User: The target is a nuclear transport factor 2 family protein from Alphaproteobacteria: MSNALEDIRETLGAYFDALYFCDADRLSRVFHSAAVYATPDENPFLHRTMTEYFPIVAARQSGSSRNEARRDHIEAIDIAADNIALARVRCTIGTRDFLDFLTLVHVDGKWRIIAKVFKIIEHKQ
The starting binder is an antibody Fv: VH: QVQLQQSGPGLVKPSQTLSLTCGISGDSISNTDVLWNWLRQSPSRGLEWLGRTYYYFSWENDYAVSMKSRITINPDTSRNQFSLQLNSVTPEDTAVYYCARVHDKYPGVEPGSLDVWGRGTLVTVSS VL: QSVLTQPPSASGTPGQRVTISCSGSSSKVKIHLVNWYQQVPGKPPKLLIYYNNQRASGVSDRFSGSKSGTSASLAISGLQSEDEADYYCEALDKSTDESVFGGGTKLTVL

Folding the sequences together gives this model.
């Protein structure tokens, strides 16, 4: 349990960086390969594997290339036992805000995201 | 169901400006989930992407590097349409021109695909 | 030269399975997502497959797509005479943020 909170914060920081720079290699290092990506805000229901999700991130035009301000933060982290955690985080990509529910696992000495379930929140105007 | 209706002259003289319009029905030009594109197709060069217009905090344009000095794409929100102007045309600009929609959940998240196409307009550049 | 390379033609007989390839022209071309379009003579292109392997709405499950590294493939099973058309692959060139197309493949149903 010692330093778990700081290690999770580092994983979440790297997650935010990977999204801001559209860096699929960094993203692959913070996700477990078996992770689930899903949102109910798409029709039909959106579900992706990591091999589907990472190429989409790699194909994006990044916020850094558009010189956009960083607007990401951690709202909550709940750690259970010494090897599972929940994180609620927010980030902005372009004109949309995202609320992510992330489940993390501690495997092979690293905290990795095993589930990303998110909601898309439109900017007003 | 979204439809794109193209209009504009089919014959343009060299050195003049090619001008086309694409009308949109079943969707709004101001839809922040889509990008509005112009493409062209010729037997010698195949399909070519020319540029797009879209709303991203403001109206934005991206143009193919090869066309950047000659091309303008403008939205017209009051008429729910968008236009293509290509200056200083030569016979090498003879092609079928298409407008098309990219549905991109929103700009900057997914690159999208060209899911709706106009019927095409043959433009011949000839004296 | 085209950023994406396709064979100029392909053929098959009714009921057969045909594949059409699409690959980057050099190792410097990074292709992450490939879309596929069908063009029947005299008509505009129609989206078949997006994001490597996702079928567009209303597209028969006889059409499938795949990607491995810098190479993508469109497969048509149970070939029918109506499948005779030109097929184009497309990808976003991340370095220029431009859509780039393959040269197209003319499919003949014999």
């Amino acid at each position: 349990m010692s330093n778990a909170l700081e290690d999770i914060r580092e994983t979440l920081g790297a997650y935010f960086d990977a999204l801001y720079f559209c860096d699929a290699d960094r993203l692959s290092r913070v996700f477990h390969s078996a992770a689930v990506y899903a949102t109910p805000d798409e029709n039909p229901f959106l579900h992706r594997t990591m091999t589907e999700y990472f190429p989409i991130v790699a194909a994006r035009q990044s916020g850094s290339s558009r010189n956009e301000a960083r607007r990401d933060h951690i709202e909550a982290i709940d750690i259970a036992a010494d090897n599972i955690a929940l994180a609620r985080v927010r980030c902005t990509i372009g004109t949309r805000d995202f609320l992510d529910f992330l489940t993390l696992v501690h495997v092979d000495g690293k905290w990795r995201i095993i589930a990303k379930v998110f909601k898309i929140i439109e900017h007003k105007q | 169901q979204v439809q794109l209706q193209q209009s504009g002259p089919g014959l343009v003289k060299p050195s003049q400006t090619l001008s086309l319009t694409c009308g949109i029905s079943g969707d709004s030009i101001s839809n922040t989930d889509v990008l509005w594109n112009w493409l062209r197709q010729s037997p010698s060069r195949g399909l070519e992407w020319l540029g797009r217009t879209y709303y991203y905090f403001s109206w934005e344009n991206d143009y193919a590097v090869s066309m950047k000095s000659r091309i303008t794409i403008n939205p017209d929100t009051s008429r729910n349409q968008f236009s293509l102007q290509l200056n200083s045309v030569t016979p090498e600009d003879t092609a079928v021109y298409y407008c098309a929609r990219v549905h991109d959940k929103y700009p900057g998240v997914e690159p999208g695909s060209l899911d709706v196409w106009g019927r095409g307009t043959l433009v011949t550049v000839s004296s | 030269q085209s950023v994406l390379t396709q064979p100029p033609s392909a053929s098959g007989t009714p009921g057969q399975r045909v594949t059409i390839s699409c690959s980057g022209s050099s190792s410097k071309v990074k292709i992450h997502l490939v879309n596929w379009y069908q063009q029947v003579p005299g008509k505009p292109p129609k989206l078949l497959i997006y994001y490597n392997n996702q079928r567009a709405s209303g597209v028969s499950d006889r059409f499938s797509g795949s990607k491995s590294g810098t190479s993508a493939s469109l497969a048509i099973s149970g070939l029918q005479s109506e499948d005779e058309a030109d097929y184009y692959c497309e990808a976003l060139d991340k370095s220029t943020d431009e859509s780039v197309f393959g040269g197209g493949t003319k499919l003949t149903v014999l």
Where do they meet?

Model: The heavy chain reaches target Arg66, Glu68 and Gly94 to Arg96 with its first two loops. Its third loop, CDR-H3, lies among target Glu42, Arg48, Arg60, Ile93 and Phe98. The light chain covers the target helix around Pro55 to Ala59. Numbering is sequential along each chain. All structures and outcomes here are computed, not measured.

User: The first candidate combines heavy Tyr56Arg and Tyr106Asp. What happens?

Model: Heavy Tyr56, in CDR-H2, hydrogen-bonds to target Arg66 and Glu68 and rests against Gly94 and Thr95, while heavy Tyr106, in CDR-H3, leans on target Phe98. The candidate ranks worse. Asp106 hydrogen-bonds to target Thr95, but Arg56 finds no lasting partner, and heavy Glu110 loses its salt bridge to target Arg48. Those losses probably outweigh the new bonds, including some gained elsewhere.

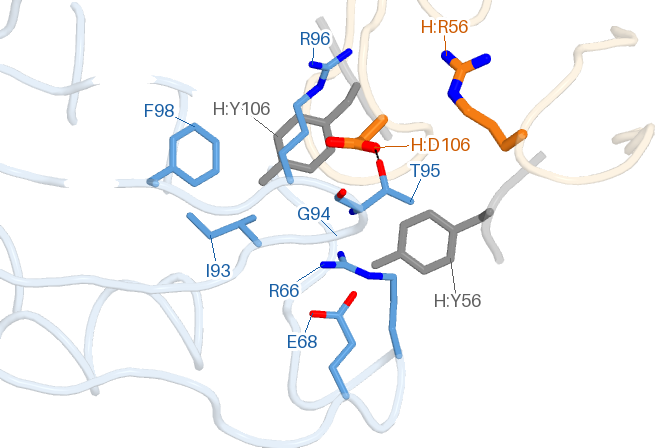
Heavy Tyr56Arg and Tyr106Asp near target Arg66, Glu68, Thr95 and Phe98, with old side chains gray, new ones orange and target residues blue. The close-ups each come from a single predicted structure, whose polar contacts are dashed; the text follows the consensus of the predictions, so the two can differ.

User: What about heavy Tyr56Leu, Tyr106Pro and Gly108Glu?

Model: These replace the same tyrosines, plus a glycine that grazes target Arg60, Gln61, Arg66 and Ile93. The modelled interface deteriorates sharply, and the antibody cannot be placed reliably. Lost hydrogen bonds or a constrained CDR-H3 could be responsible, but the changes cannot be separated here.

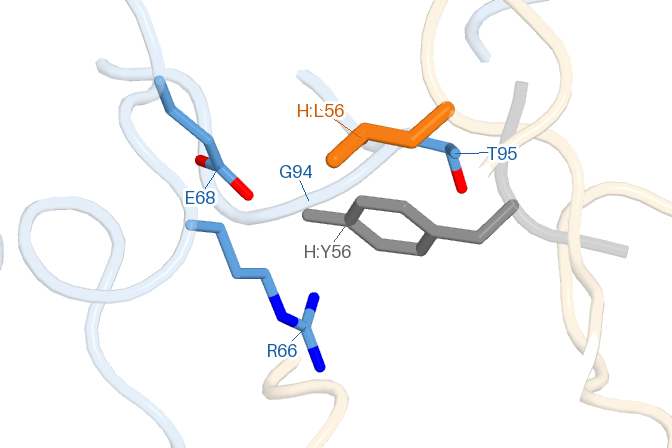
Heavy Tyr56Leu beside target Arg66, Glu68, Gly94 and Thr95.

User: And heavy Pro107Val alone?

Model: This CDR-H3 proline has no consistent contact with the target. The change is predicted to strengthen binding, so it joins the best design so far. Valine makes no consistent contact either, leaving the gain unexplained. Removing proline's ring may let the loop settle differently.

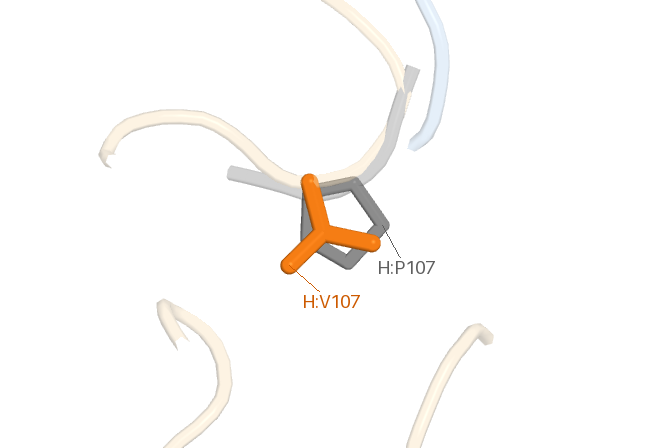
Heavy Pro107Val, with no target residue near enough to draw.

User: With Val107 in place, what does heavy Val109Ala do?

Model: Val109 nestles against target Ile93 and Phe98, and its backbone hydrogen-bonds to Arg60. Shortening it is expected to hurt. Alanine keeps none of these contacts, and heavy Tyr106 loses those it now makes with target Glu42 and Ile120. Valine's branched, nonpolar side chain probably helps seat the whole loop.

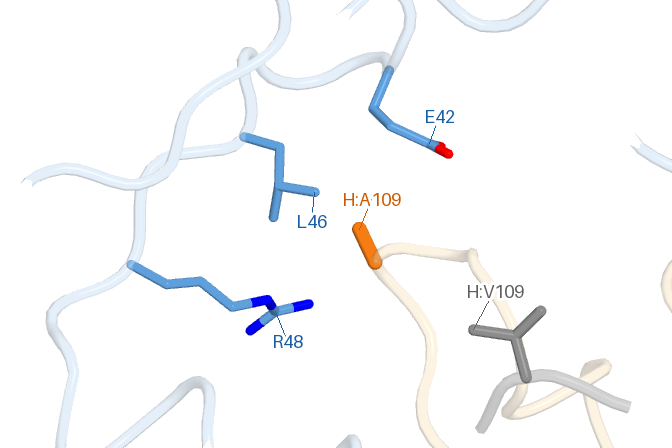
Heavy Val109Ala near target Glu42, Leu46 and Arg48, with the old binder laid onto the new pose.

User: How does heavy Tyr56Phe with light His32Asn fare?

Model: In the best design so far, heavy Tyr56 hydrogen-bonds to target Glu68 and lies against Arg66, Gly94 and Thr95. Light His32, in CDR-L1, touches target Pro55 and Ala58. This pair ranks far worse, with no dependable binding arrangement. Losing either the tyrosine hydroxyl or the histidine's fit against the helix might account for it.

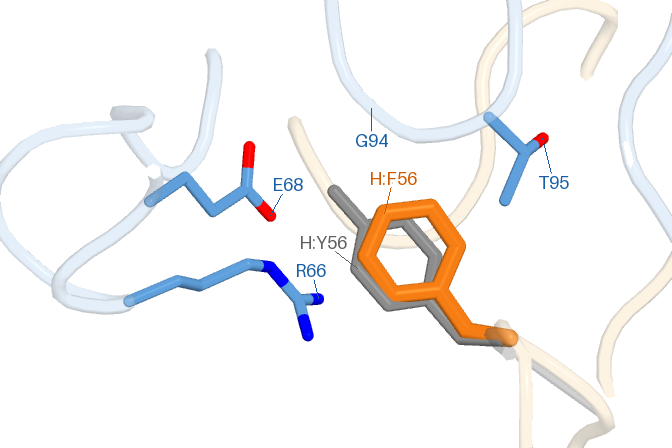
Heavy Tyr56Phe laid onto the earlier pose, beside target Arg66, Glu68, Gly94 and Thr95.

User: Suppose we combine heavy Tyr56Glu, Val109Trp and Glu110Gln.

Model: Besides the Tyr56 and Val109 contacts, this involves Glu110, which pairs with target Arg48 and touches Ile56. Binding is predicted to weaken greatly, and the complex becomes too uncertain to read. Each change is a plausible cause: an acid near target Glu68, a bulky ring in valine's place, and a neutral amide replacing a salt bridge.

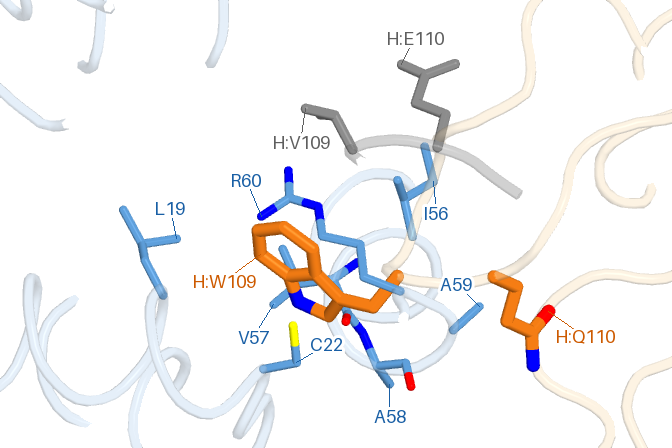
Heavy Val109Trp and Glu110Gln laid onto the earlier pose, near target Ile56, Ala59 and Arg60.

User: What does heavy Gly108Ser do?

Model: The glycine only brushes target Arg60, Gln61 and Ile93. The ranking stays about level, and the change is not kept. Serine just grazes Arg60, while heavy Val109 loses target Phe98 and light Lys94 loses its bond to the target Ala58 backbone. A small side chain seems tolerated without adding anything.

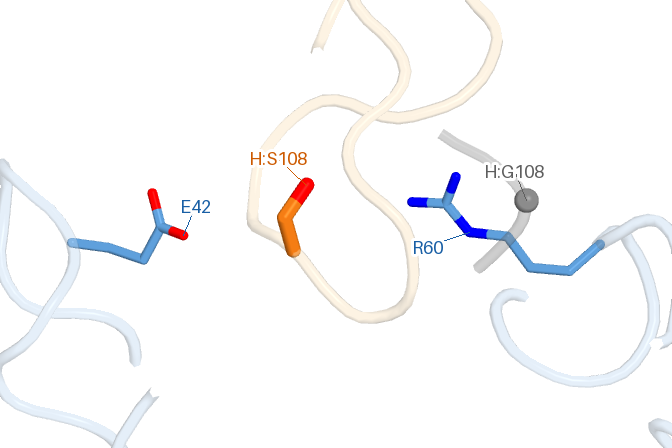
Heavy Gly108Ser near target Glu42 and Arg60, with the old binder laid onto the new pose.

User: And heavy Tyr56Trp with Gly108Leu?

Model: Both enlarge a residue, one bonded to target Glu68 and the other skimming Arg60. The candidate ranks much worse and has no trustworthy pose. Crowding at either site is possible, and tryptophan cannot put a hydrogen-bond donor where tyrosine does.

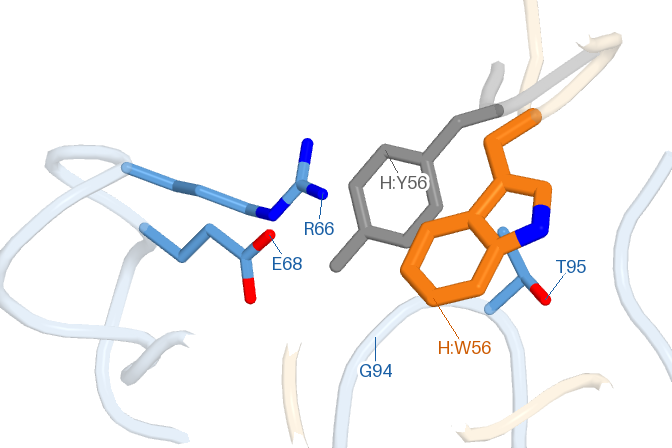
Heavy Tyr56Trp laid onto the earlier pose, beside target Arg66, Glu68, Gly94 and Thr95.

User: What about heavy Tyr56Ser by itself?

Model: It trades the ring lying against target Arg66, Gly94 and Thr95 for a short side chain that still carries a hydroxyl. The modelled interface deteriorates severely, with no clear placement of the antibody. Serine is presumably too short to fill the space or reach target Glu68.

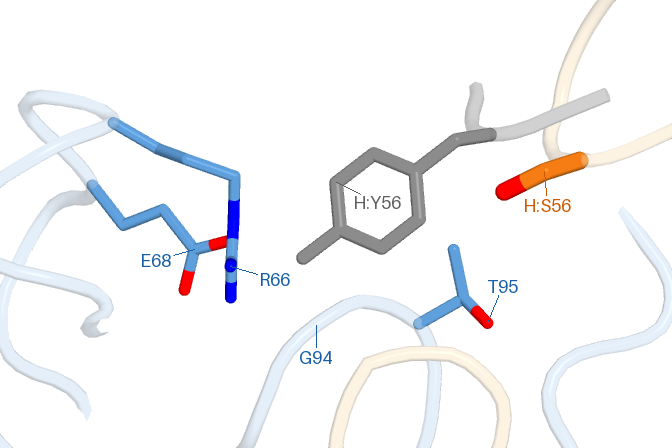
Heavy Tyr56Ser beside target Arg66, Glu68, Gly94 and Thr95.

User: And heavy Tyr56Leu by itself?

Model: Leucine offers nonpolar bulk in place of that ring and its bond to target Glu68. It is expected to hurt badly. Leu56 retains only target Thr95, although light Asp97 picks up a contact with target Gln61. Hydrophobic bulk alone appears insufficient at this partly charged patch.

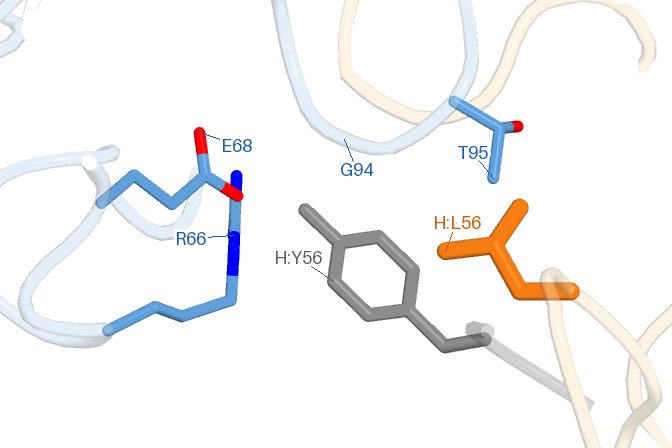
Heavy Tyr56Leu beside target Arg66, Glu68, Gly94 and Thr95.

User: How about heavy Tyr56Phe with no other change?

Model: That keeps the ring and removes only the hydroxyl that bonds to target Glu68. The candidate ranks far worse, and its pose is unresolved. So small a difference suggests that the hydroxyl itself anchors the loop.

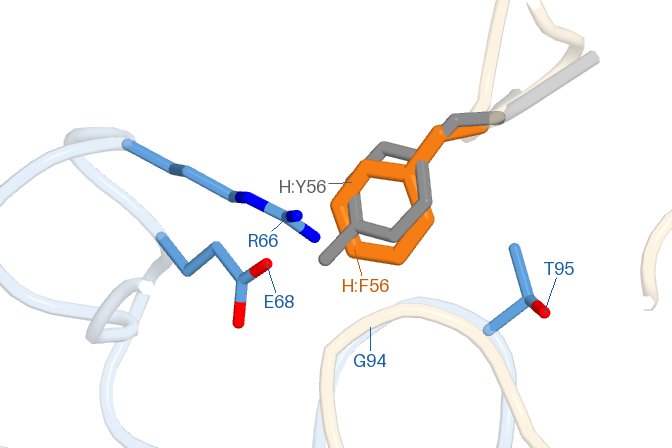
Heavy Tyr56Phe beside target Arg66, Glu68, Gly94 and Thr95.

User: What happens with heavy Glu110Val, light His32Met and light Lys94Leu?

Model: Heavy Glu110 pairs with target Arg48, and light His32 touches target Pro55 and Ala58. Light Lys94, in CDR-L3, hydrogen-bonds to the target backbone at Ala58 and Arg60. The combination is predicted to weaken binding considerably, and no convincing complex emerges. Nonpolar replacements cannot supply the salt bridge or those hydrogen bonds, though no single change can be blamed.

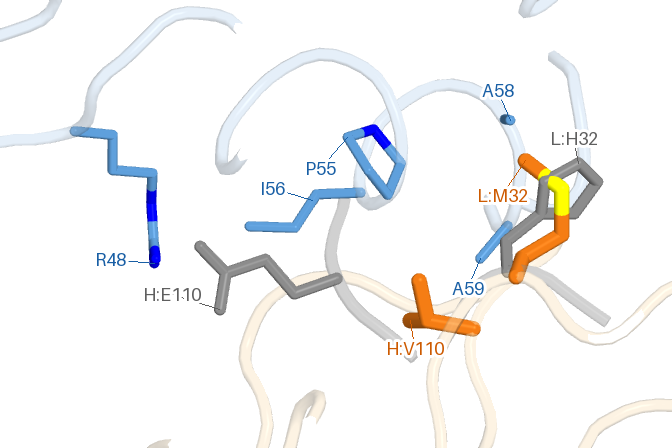
Heavy Glu110Val and light His32Met laid onto the earlier pose, near target Arg48, Pro55, Ile56 and Ala58.

User: And heavy Lys105Thr with Pro111Leu?

Model: Both sit in CDR-H3, where Lys105 forms a salt bridge with target Glu42 and Pro111 rests on target Ala59. The ranking is much worse, and the antibody's position is uncertain. The lost charge pair or an altered loop shape could be at fault.

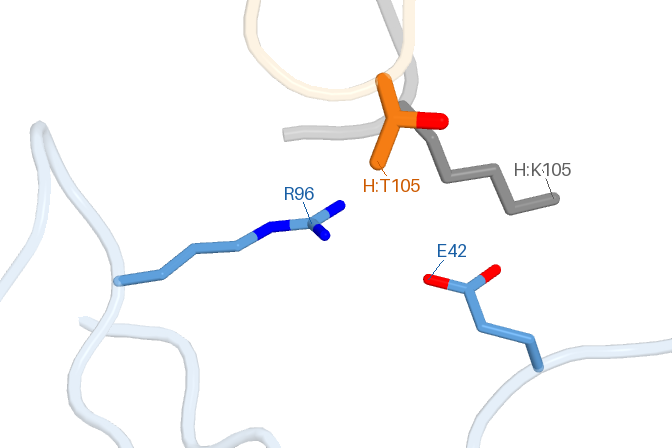
Heavy Lys105Thr near target Glu42 and Arg96.

User: What about heavy Thr32Lys and Tyr106Glu?

Model: Thr32, in CDR-H1, just reaches target Arg96. Tyr106 hydrogen-bonds to target Glu42 and touches Arg96 and Ile120. The modelled interface improves, and both changes enter the best design so far.

Lys32 forms a salt bridge with target Glu122. Glu106 pairs with target Arg48, hydrogen-bonds to Tyr37, touches Leu46 and bonds through its backbone to Arg96. Heavy Val107 now meets target Arg60 and Ile93, while heavy Val109 gives up its Arg60 bond and Ile93 contact, and heavy Lys105 loses its salt bridge. Better charge matching probably pays for this rearrangement, but neither change can take the credit alone.

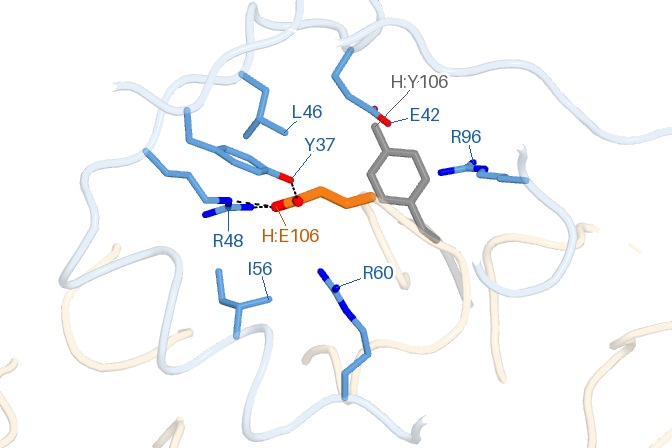
Heavy Tyr106Glu near target Tyr37, Leu46, Arg48 and Arg96, with the old binder laid onto the new pose.

User: What does heavy Tyr56Phe do in this new setting?

Model: Tyr56 still bonds to target Glu68 and lies against Arg66, Gly94 and Thr95. The change again ranks far worse. This time the pose is readable: phenylalanine keeps the other contacts but loses Glu68, which supports the inference that the hydroxyl is crucial.

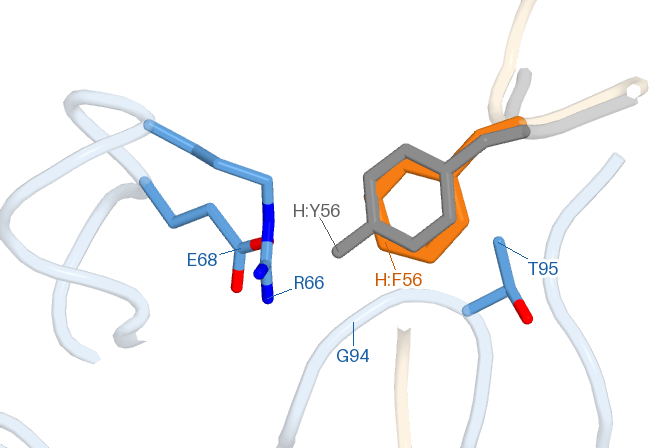
Heavy Tyr56Phe beside target Arg66, Glu68, Gly94 and Thr95.

User: And heavy Lys105Asn with light Asn53Ser and Leu92Trp?

Model: All are marginal at present. Heavy Lys105 grazes target Glu42 and Arg96, light Asn53 in CDR-L2 grazes target Glu52, and light Leu92 in CDR-L3 grazes target Ala59. Together the changes are expected to help, and all are carried forward.

Asn105 only brushes Glu42, and neither light-chain replacement holds a contact. Elsewhere, light Lys94 regains a bond to the target Ala58 backbone, heavy Asp33 no longer sits close to the like-charged target Glu122, and light His32 loses target Pro55. The benefit may be indirect, and the contacts do not reveal which change supplies it.

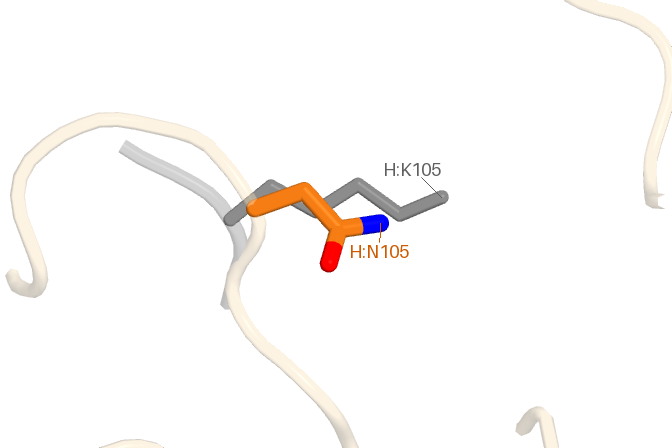
Heavy Lys105Asn, with no target residue near enough to draw.

User: Which design is best overall?

Model: That last candidate, which ranks far better than the start and has a confidently modelled interface. It carries heavy Thr32Lys, Lys105Asn, Tyr106Glu and Pro107Val, with light Asn53Ser and Leu92Trp: VH: QVQLQQSGPGLVKPSQTLSLTCGISGDSISNKDVLWNWLRQSPSRGLEWLGRTYYYFSWENDYAVSMKSRITINPDTSRNQFSLQLNSVTPEDTAVYYCARVHDNEVGVEPGSLDVWGRGTLVTVSS VL: QSVLTQPPSASGTPGQRVTISCSGSSSKVKIHLVNWYQQVPGKPPKLLIYYNSQRASGVSDRFSGSKSGTSASLAISGLQSEDEADYYCEAWDKSTDESVFGGGTKLTVL

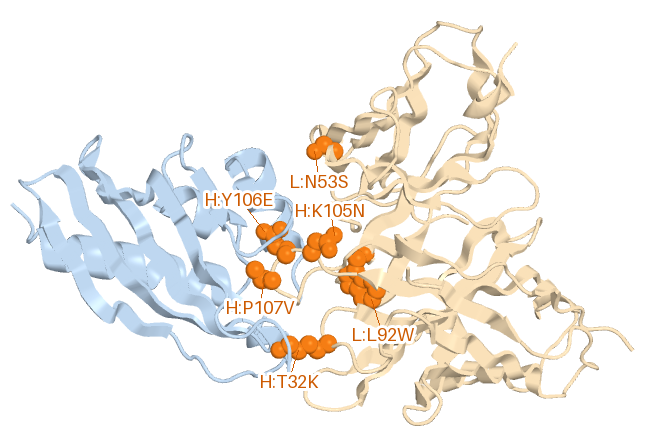
The final complex, with the target pale blue, the binder pale orange and the changed side chains as orange spheres.

User: So what does this target want from a binder?

Model: Most clearly, the predictions favor tyrosine at heavy 56, with its ring against target Gly94 and Thr95 and its hydroxyl available to Arg66 and Glu68. Every candidate replacing it ranks worse.

They also favor acids facing the target's arginines. In the best design, heavy Asp33 pairs with Arg96, heavy Glu106 with Arg48, and heavy Glu110 now with Arg60. Valines suit heavy 107 and 109, the first lying against target Ile93 and Phe98 and the second against Arg60 and Arg66. Heavy Lys32 ends up touching target Gln125, so its earlier salt bridge looks less dependable.

The target helix is covered by heavy Pro111 and light His32, Leu33 and Tyr51, with light Lys94 donating hydrogen bonds to the backbone. The predictions argue against replacing heavy Tyr56 or trimming heavy Val109 to alanine. Less firmly, since the evidence comes from combined changes, they discourage large residues at heavy 108 and nonpolar replacements for heavy Glu110 or light Lys94.